# Shaping a nanobody around a tryptophan

A tryptophan sits on a strand of our target, an FeS cluster biogenesis domain-containing protein from Thermoactinomycetaceae, with a lysine and a proline-bearing loop nearby. The binder is a 124-residue nanobody. No experiment stands behind the structures or binding outcomes here; all are predictions.

Target sequence: MEIQVTGPAAKALRSKQGSETVAWRLAAVHAGCGCGEDLLFEMERDHPRPDDVWLKAEGIPFLIDPHSRSYLDRKLVVDYCEERGTFTLKSDSQIYRSHIRL

Starting nanobody: DVQLVESGGGLVHPGGSLRLSCAASGRISSNTVMGWFRQAPGKDREFVAAIFLDDGRTYYADSVQGRFTISRDNDKNSVYLQMNSLKPEDTAVYYCAAEDLSAGYDPYGTKAYWGRGTQVTVSS

Folding the sequences together gives this model.
Amino acid sequence: MEIQVTGPAAKALRSKQGSETVAWRLAAVHAGCGCGEDLLFEMERDHPRPDDVWLKAEGIPFLIDPHSRSYLDRKLVVDYCEERGTFTLKSDSQIYRSHIRL
Amino acid sequence: DVQLVESGGGLVHPGGSLRLSCAASGRISSNTVMGWFRQAPGKDREFVAAIFLDDGRTYYADSVQGRFTISRDNDKNSVYLQMNSLKPEDTAVYYCAAEDLSAGYDPYGTKAYWGRGTQVTVSS
């Protein structure tokens, strides 16, 4: 499993780091109730867990738990729109989430 | 294969200090994160600290921030955990862990190496 962070995204993520490394969790969360199953993808600060998959791109660490890994393609892209100030998590085949504000 | 061997555990009074060492044998790429987890009796294993071997960036659990310091010696393939101002709550088996971030696709699912652990006991 690998991750690509675009130039604008790397710059934006680095601006959120202090003197210590911030790890970003990429998580698939089931948000619906009732008959439907809604799957939401999140990108948030977190600490490592024993079973996490670690990824690193542009000096930025990412964490993915085994459950979330099952919903994500093997090649991920984190992009950033400077005009909107928001991130997009995607792959070659789909957009997992756009308009992410960190 | 990589083997991790922890050392430096022991018994210490509250407020005391210990230094843990973790030596890696075998091939360790510079694109590796190494660190420490701990497990107290009856509790889940929890993250303590990590260091990236390529750039030396460090990472701490909130409960140890300011008291513990992780460091590396890439020439010896070793990482160290300096533990100061120890509390009874720090009593646990401390495990060294390593994950090679250069391993992109792994069809067999194995990604992390663990040591056997070293006991740290903080008791008055």
């Amino acid at each position: 499993m690998e991750i690509q962070v675009t130039g604008p995204a790397a710059k934006a993520l680095r601006s959120k780091q202090g003197s210590e490394t911030v790890a970003w969790r990429l998580a698939a969360v089931h948000a619906g109730c009732g008959c439907g199953e809604d799957l939401l993808f999140e990108m948030e600060r977190d600490h490592p867990r024993p079973d996490d998959v670690w990824l690193k791109a542009e000096g930025i660490p990412f964490l993915i738990d085994p459950h979330s890994r099952s919903y994500l393609d093997r090649k991920l892209v984190v992009d950033y729109c400077e005009e909107r100030g928001t991130f997009t998590l995607k792959s070659d085949s789909q957009i997992y989430r756009s308009h992410i504000r960190l | 294969d990589v083997q991790l061997v922890e050392s430096g555990g022991g018994l210490v009074h509250p407020g005391g200090s210990l230094r843990l060492s973790c030596a890696a044998s075998g091939r360790i790429s510079s694109n590796t994160v190494m660190g420490w987890f701990r497990q107290a009796p009856g509790k889940d294993r929890e993250f303590v600290a990590a260091i990236f071997l390529d750039d030396g960036r460090t990472y701490y659990a909130d409960s140890v921030q300011g008291r513990f310091t992780i460091s590396r010696d890439n020439d010896k393939n070793s990482v160290y955990l300096q533990m100061n101002s120890l509390k009874p709550e720090d009593t646990a088996v401390y495990y060294c862990a390593a994950e090679d971030l250069s391993a992109g696709y792994d069809p067999y699912g194995t990604k992390a190496y663990w040591g056997r652990g070293t006991q740290v006991t903080v008791s008055s």

Numbering runs sequentially along each chain, without an antibody scheme. The tryptophan is target W54, initially surrounded by binder V33, F52, Y59, E99 and L101. Binder D54 and D55 form salt bridges with target K56, while the framework covers the target loop from H47 to P50. Each mutant is made from, and compared with, the best design so far, our working design.

## D to L at position 106

Would leucine at this CDR3 position be preferred for engaging the target? No, neither version is predicted to bind better. The aspartate only grazes target R69, and the leucine only grazes target R74. Although binder A50 gains contact with target W54, we keep D106.

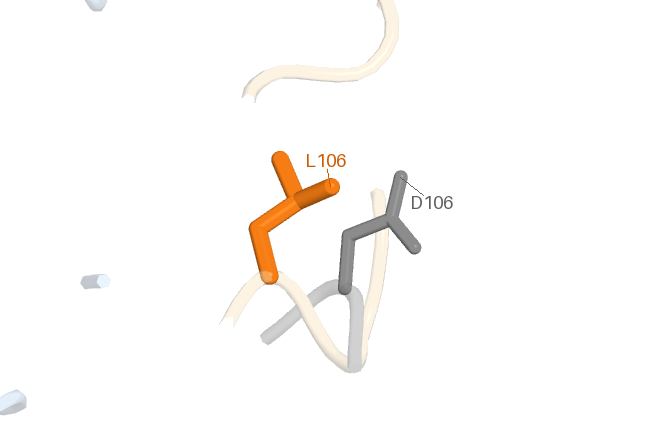
D to L at position 106, old side chain gray and new orange, with no target residue near enough to appear in blue. These views use one predicted model apiece and draw its polar contacts as dashes; the text follows the consensus of the predictions, so the two can differ.

## E to Y at position 99

What is tyrosine here in CDR3 likely to do to binding? The prediction is a large enhancement. The glutamate lies against target W54 and hydrogen-bonds to its backbone. Tyrosine still touches W54, but also rests on target P50 and bonds to that backbone instead, while binder Y105 picks up target R69. An aromatic ring plausibly suits the space between proline and tryptophan better than a charge does. This becomes the working design.

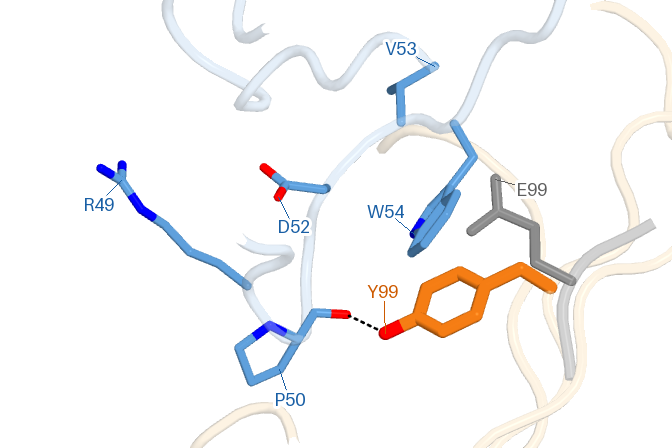
E to Y at position 99, with target P50, D52 and W54.

## F to I at position 52

Does isoleucine at this CDR2 position make the binder less effective? Yes, in the prediction it does. Phenylalanine lies against target W54, K56 and P61, whereas isoleucine merely brushes K56. The binder also loses the D55 salt bridge and the contacts of Y99 with target P50 and Y105 with target R69. Being hydrophobic is apparently not enough, and F52 stays.

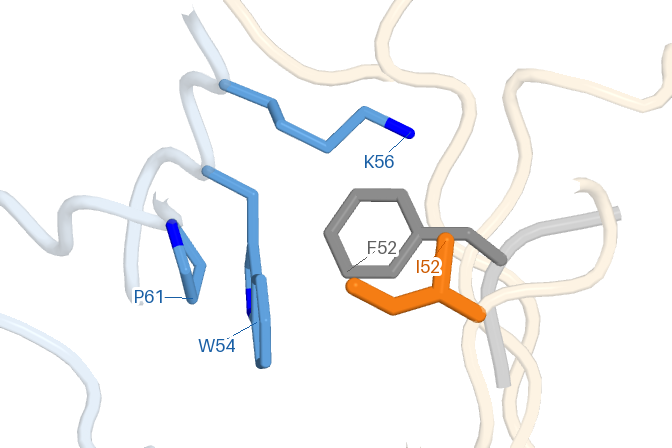
F to I at position 52, with target W54, K56 and P61.

## S to G at position 102, G to A at 104, Y to S at 105

Are these CDR3 changes predicted to improve on the working design? Yes, and we carry all three forward. Binder Y105 gives up target R69, and none of the new residues holds a steady contact. Elsewhere, binder Y59 leaves target P61 and hydrogen-bonds to target H47 and the D46 backbone. The binder may settle differently, but no single change can take the credit.

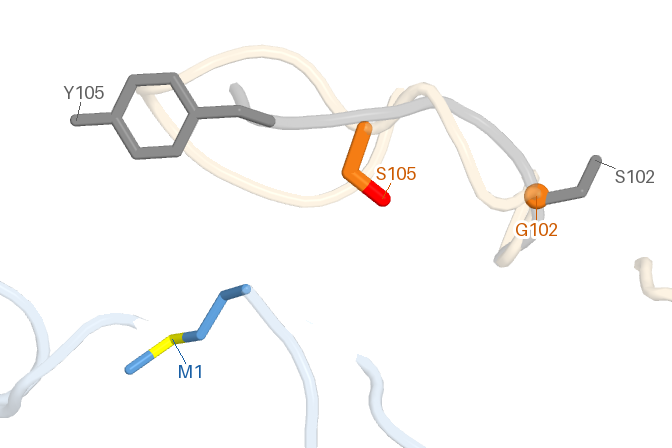
Y to S at position 105 and S to G at 102, with target M1 and the old binder overlaid on the new pose.

## S to D at position 105

Is the mutant with aspartate here worse at binding? No, the two are computed to be comparable. Neither side chain has a lasting hold on the target, so the added charge seems to find no partner. We keep S105.

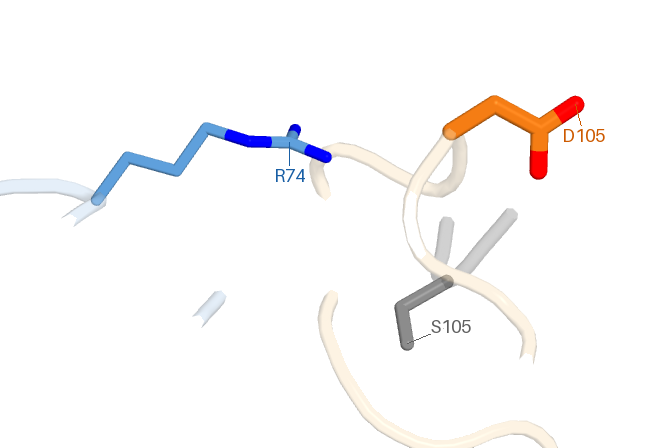
S to D at position 105, with target R74 and the old binder overlaid on the new pose.

## F to V at position 52

What should we expect of affinity with valine here? A large predicted decrease. The mutant cannot be placed on the target with confidence, so its contacts are unknown. Valine is probably too small to replace a ring spanning target W54, K56 and P61. F52 remains.

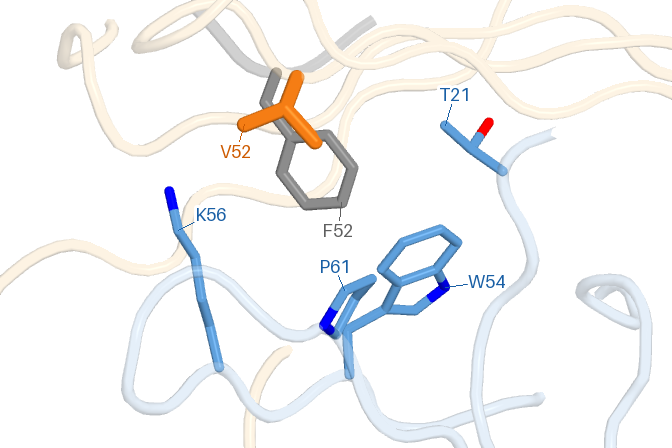
F to V at position 52, with target T21, W54, K56 and P61.

## Y to Q at position 99, A to D at 103, Y to S at 108

Would this CDR3 mutant be preferred? No, the working design is predicted to bind better and stays. Glutamine touches target W54 and bonds to the D52 and W54 backbones, but lacks tyrosine's hold on target P50. Binder positions 103 and 108 make little or no contact either way, while F47 and Y59 lose or exchange partners. The missing ring at 99 is a reasonable suspect, though this mutant does not isolate it.

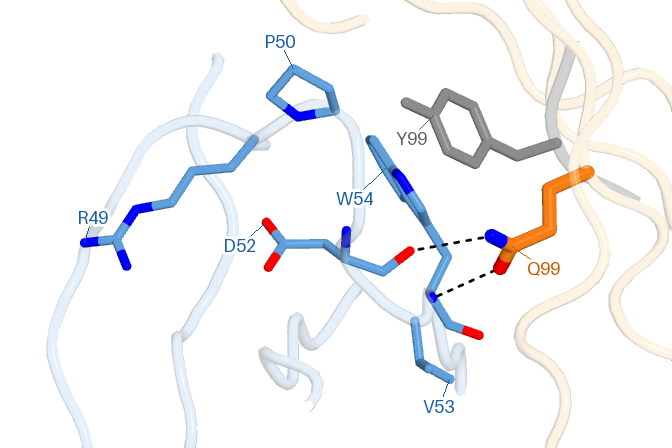
Y to Q at position 99, with target P50, D52 and W54.

## T to L at position 110

What is leucine at this CDR3 position likely to do to binding? Nothing, by the prediction. Threonine's hydrogen bond to the target W54 backbone gives way to nonpolar contact with target V53, and binder G102 bonds to the W54 backbone instead. The exchange seems even, and we keep T110.

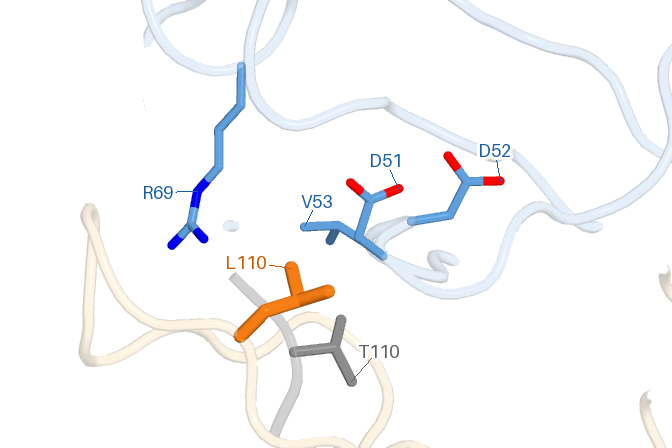
T to L at position 110, with target D51, D52, V53 and R69 and the old binder overlaid on the new pose.

## R to W at position 57, L to Y at 101, S to A at 105

Do these changes make the binder less effective? No, it is modelled as equally effective. In CDR2, position 57 trades a hydrogen bond to the target G59 backbone for contact with target T21. In CDR3, Y101 keeps target W54 and adds K56, while position 105 stays unengaged. The added rings bring no net benefit, so we adopt nothing.

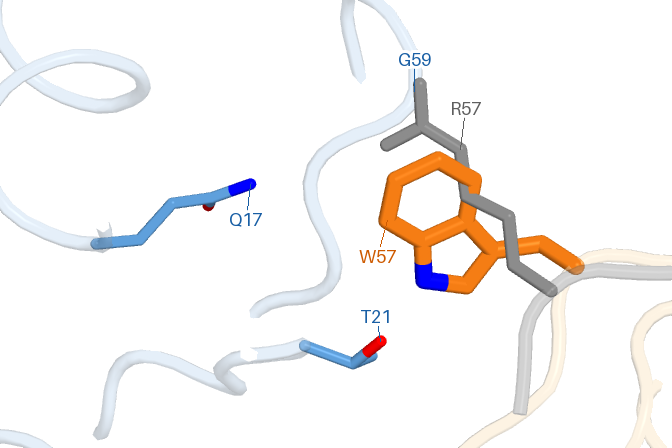
R to W at position 57, with target Q17, T21 and G59.

## R to S at position 57

Can you tell whether serine here is predicted to be an improvement? It is, and it joins the working design. Arginine's bond to the target G59 backbone disappears, and serine only skims target K56. In CDR3, however, G102 gains backbone-to-backbone hydrogen bonds with target M1 and W54, while T110 moves from the W54 backbone to target D51. Removing a long, positive side chain may let the binder seat differently.

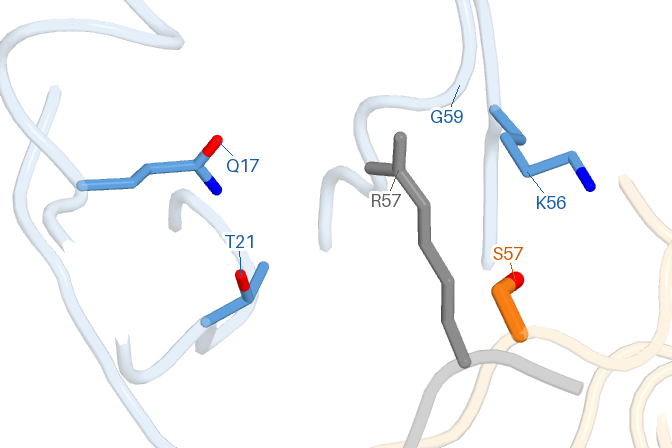
R to S at position 57, with target Q17, T21, K56 and G59.

## A to I at position 112

Is the mutant with isoleucine late in CDR3 worse at binding? Yes, it is predicted to be worse. Alanine has no steady contact, and isoleucine reaches target D51. But binder T110 loses D51, and G102 loses its backbone bonds, suggesting that the extra bulk displaces the loop. We keep A112.

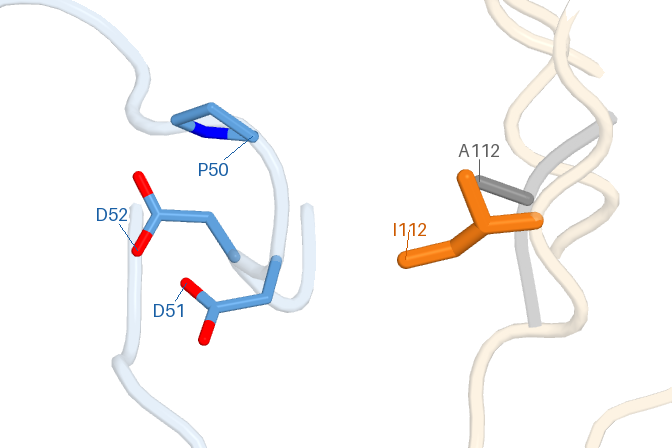
A to I at position 112, with target P50, D51 and D52.

## P to D at position 107

How is affinity expected to respond to aspartate at this CDR3 position? With a computed decrease, so P107 stays. Proline lightly touches target P66 and H67, and aspartate hardly reaches target R69. The clearer effect lies elsewhere: binder G102 loses its backbone bonds, and T110 returns from target D51 to the W54 backbone. The loop's shape may have altered.

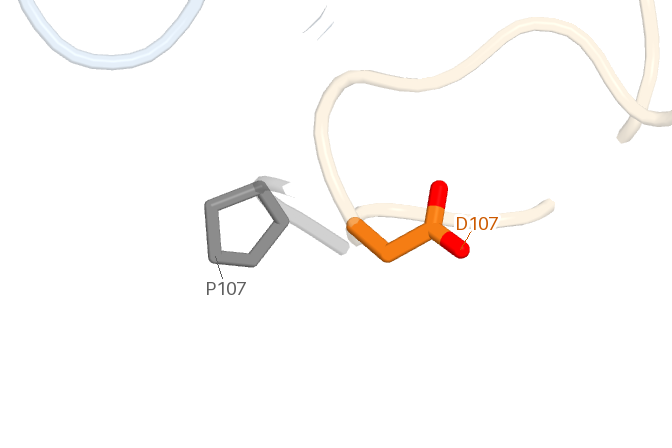
P to D at position 107, with the old binder overlaid on the new pose and no target residue in range.

## A to Y at position 103, P to E at 107, Y to S at 108

Would this CDR3 combination be preferred? No, neither design is predicted to bind better, and we keep ours. Position 103 still grazes target V53, while 107 and 108 lose their faint contacts. Notice that proline is replaced here without a net cost. Glutamate may be tolerated, or its companions may compensate; the contacts do not say.

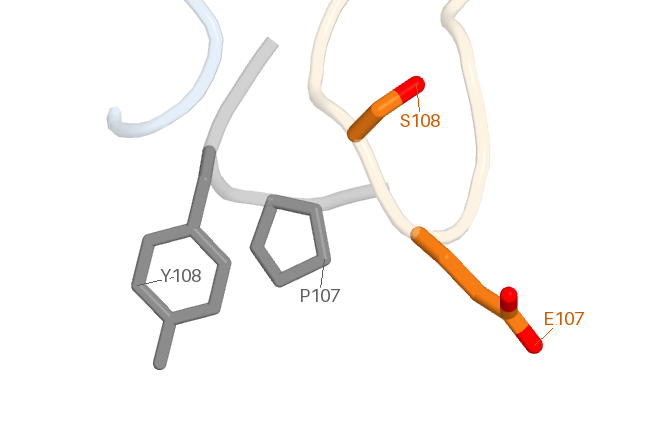
Y to S at position 108 and P to E at 107, with the old binder overlaid on the new pose and no target residue in range.

## D to N at position 55, S to Y at 57, A to G at 103

What are these changes likely to do to binding? They are predicted to diminish it greatly, and none is kept. Neutral N55 in CDR2 loses the salt bridge to target K56, Y57 scarcely meets target G59, and G103 has no steady contact. Binder Y99 also stops resting on target P50, and G102 loses its backbone bonds. The lost charge probably contributes, though its share is unknown.

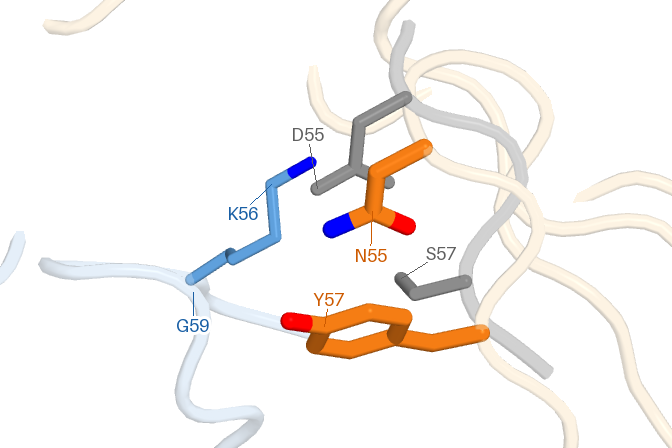
D to N at position 55 and S to Y at 57, with target K56 and G59.

## Y to N at position 59

Does asparagine at this CDR2 position make the binder less effective? Yes, as modelled, so Y59 stays. Tyrosine lies across target T21 and V22, whereas asparagine hydrogen-bonds to the T21 backbone. Binder D62 gains a bond to target H47, but G102 loses its backbone bonds and T110 leaves target D51 for W54. The new polar contacts apparently cannot replace the ring.

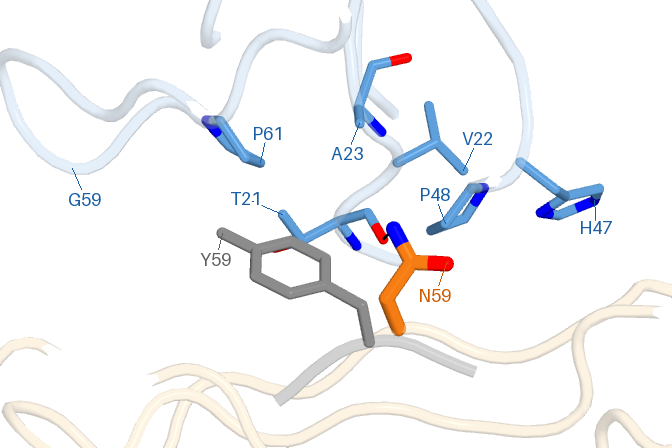
Y to N at position 59, with target T21, V22, A23 and H47.

## P to N at position 107

Would you call asparagine here a predicted improvement? No, it is a step backward, and we keep proline. Faint contacts with target P66 and H67 give way to a backbone hydrogen bond with target R69. Yet binder G102 again loses its bonds and T110 shifts to target W54, so the cost seems to fall elsewhere in the loop.

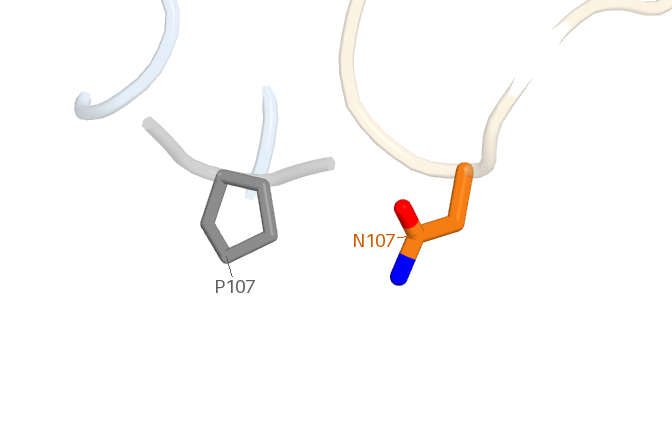
P to N at position 107, with the old binder overlaid on the new pose and no target residue in range.

## D to Q at position 55

Is the glutamine mutant worse at binding? Yes, the computed binding is weaker. The salt bridge to target K56 is replaced by a glancing touch on target G59, binder G102 loses its bonds, and T110 shifts as before. This lone change supports the inference that the negative charge matters, and D55 stays.

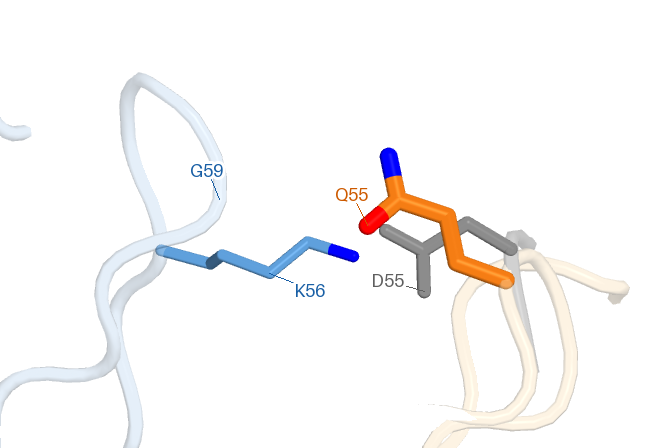
D to Q at position 55, with target K56 and G59.

## F to K at position 52, G to A at 102, T to I at 110

What is the expected effect of these changes on affinity? A large predicted decrease, so we keep none. In the working design, F52 covers target W54, K56 and P61, G102 bonds to target M1 and W54, and T110 rests on target D51 and D52. The mutant has no reliable placement to compare. Lysine beside target K56 is a plausible culprit, but the other changes may contribute.

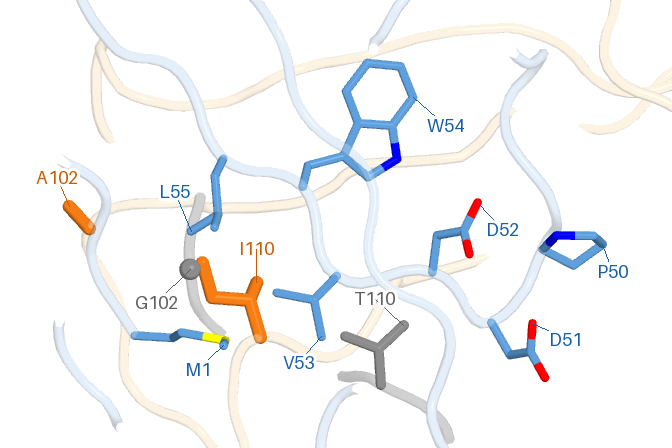
T to I at position 110 and G to A at 102, with target M1 and P50 through L55 and the mutant overlaid on the earlier design's pose.

## The resulting design and what the target wants

The best design carries R to S at position 57, E to Y at 99, S to G at 102, G to A at 104 and Y to S at 105. It is predicted to bind far better than the start, with a confidently modelled interface.

Final sequence: DVQLVESGGGLVHPGGSLRLSCAASGRISSNTVMGWFRQAPGKDREFVAAIFLDDGSTYYADSVQGRFTISRDNDKNSVYLQMNSLKPEDTAVYYCAAYDLGAASDPYGTKAYWGRGTQVTVSS

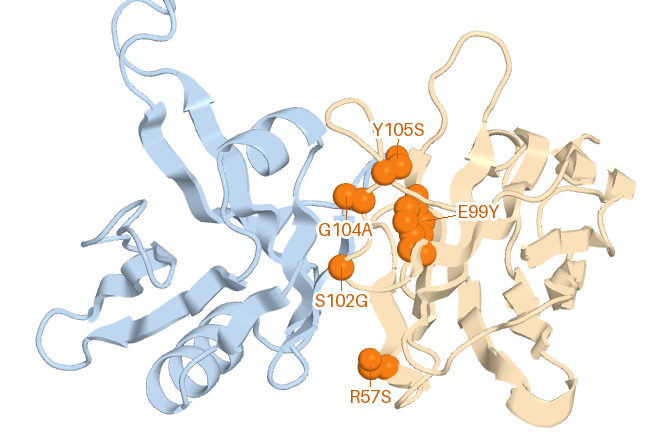
The whole final complex, target pale blue and binder pale orange, with side chains that differ from the start as orange spheres.

The predictions favor aromatic rings in specific places: binder F52 against target W54, K56 and P61, Y99 between target P50 and W54, and Y59 across target T21 and V22. Binder D54 and D55 supply negative charge beside target K56, while framework F37, R45, F47 and W114 cover the target's P48 to P50 loop, though of these only D55 is tested.

They also favor serine over arginine at binder position 57, and a CDR3 that brings the G102 backbone to target M1 and W54. They disfavor smaller aliphatic residues at 52, neutral amides at 55, asparagine at 59, isoleucine at 112, and aspartate or asparagine at 107. The substitutions tried singly at 105, 106 and 110 make little predicted difference. Against this target, weigh each new contact against what it dislodges elsewhere.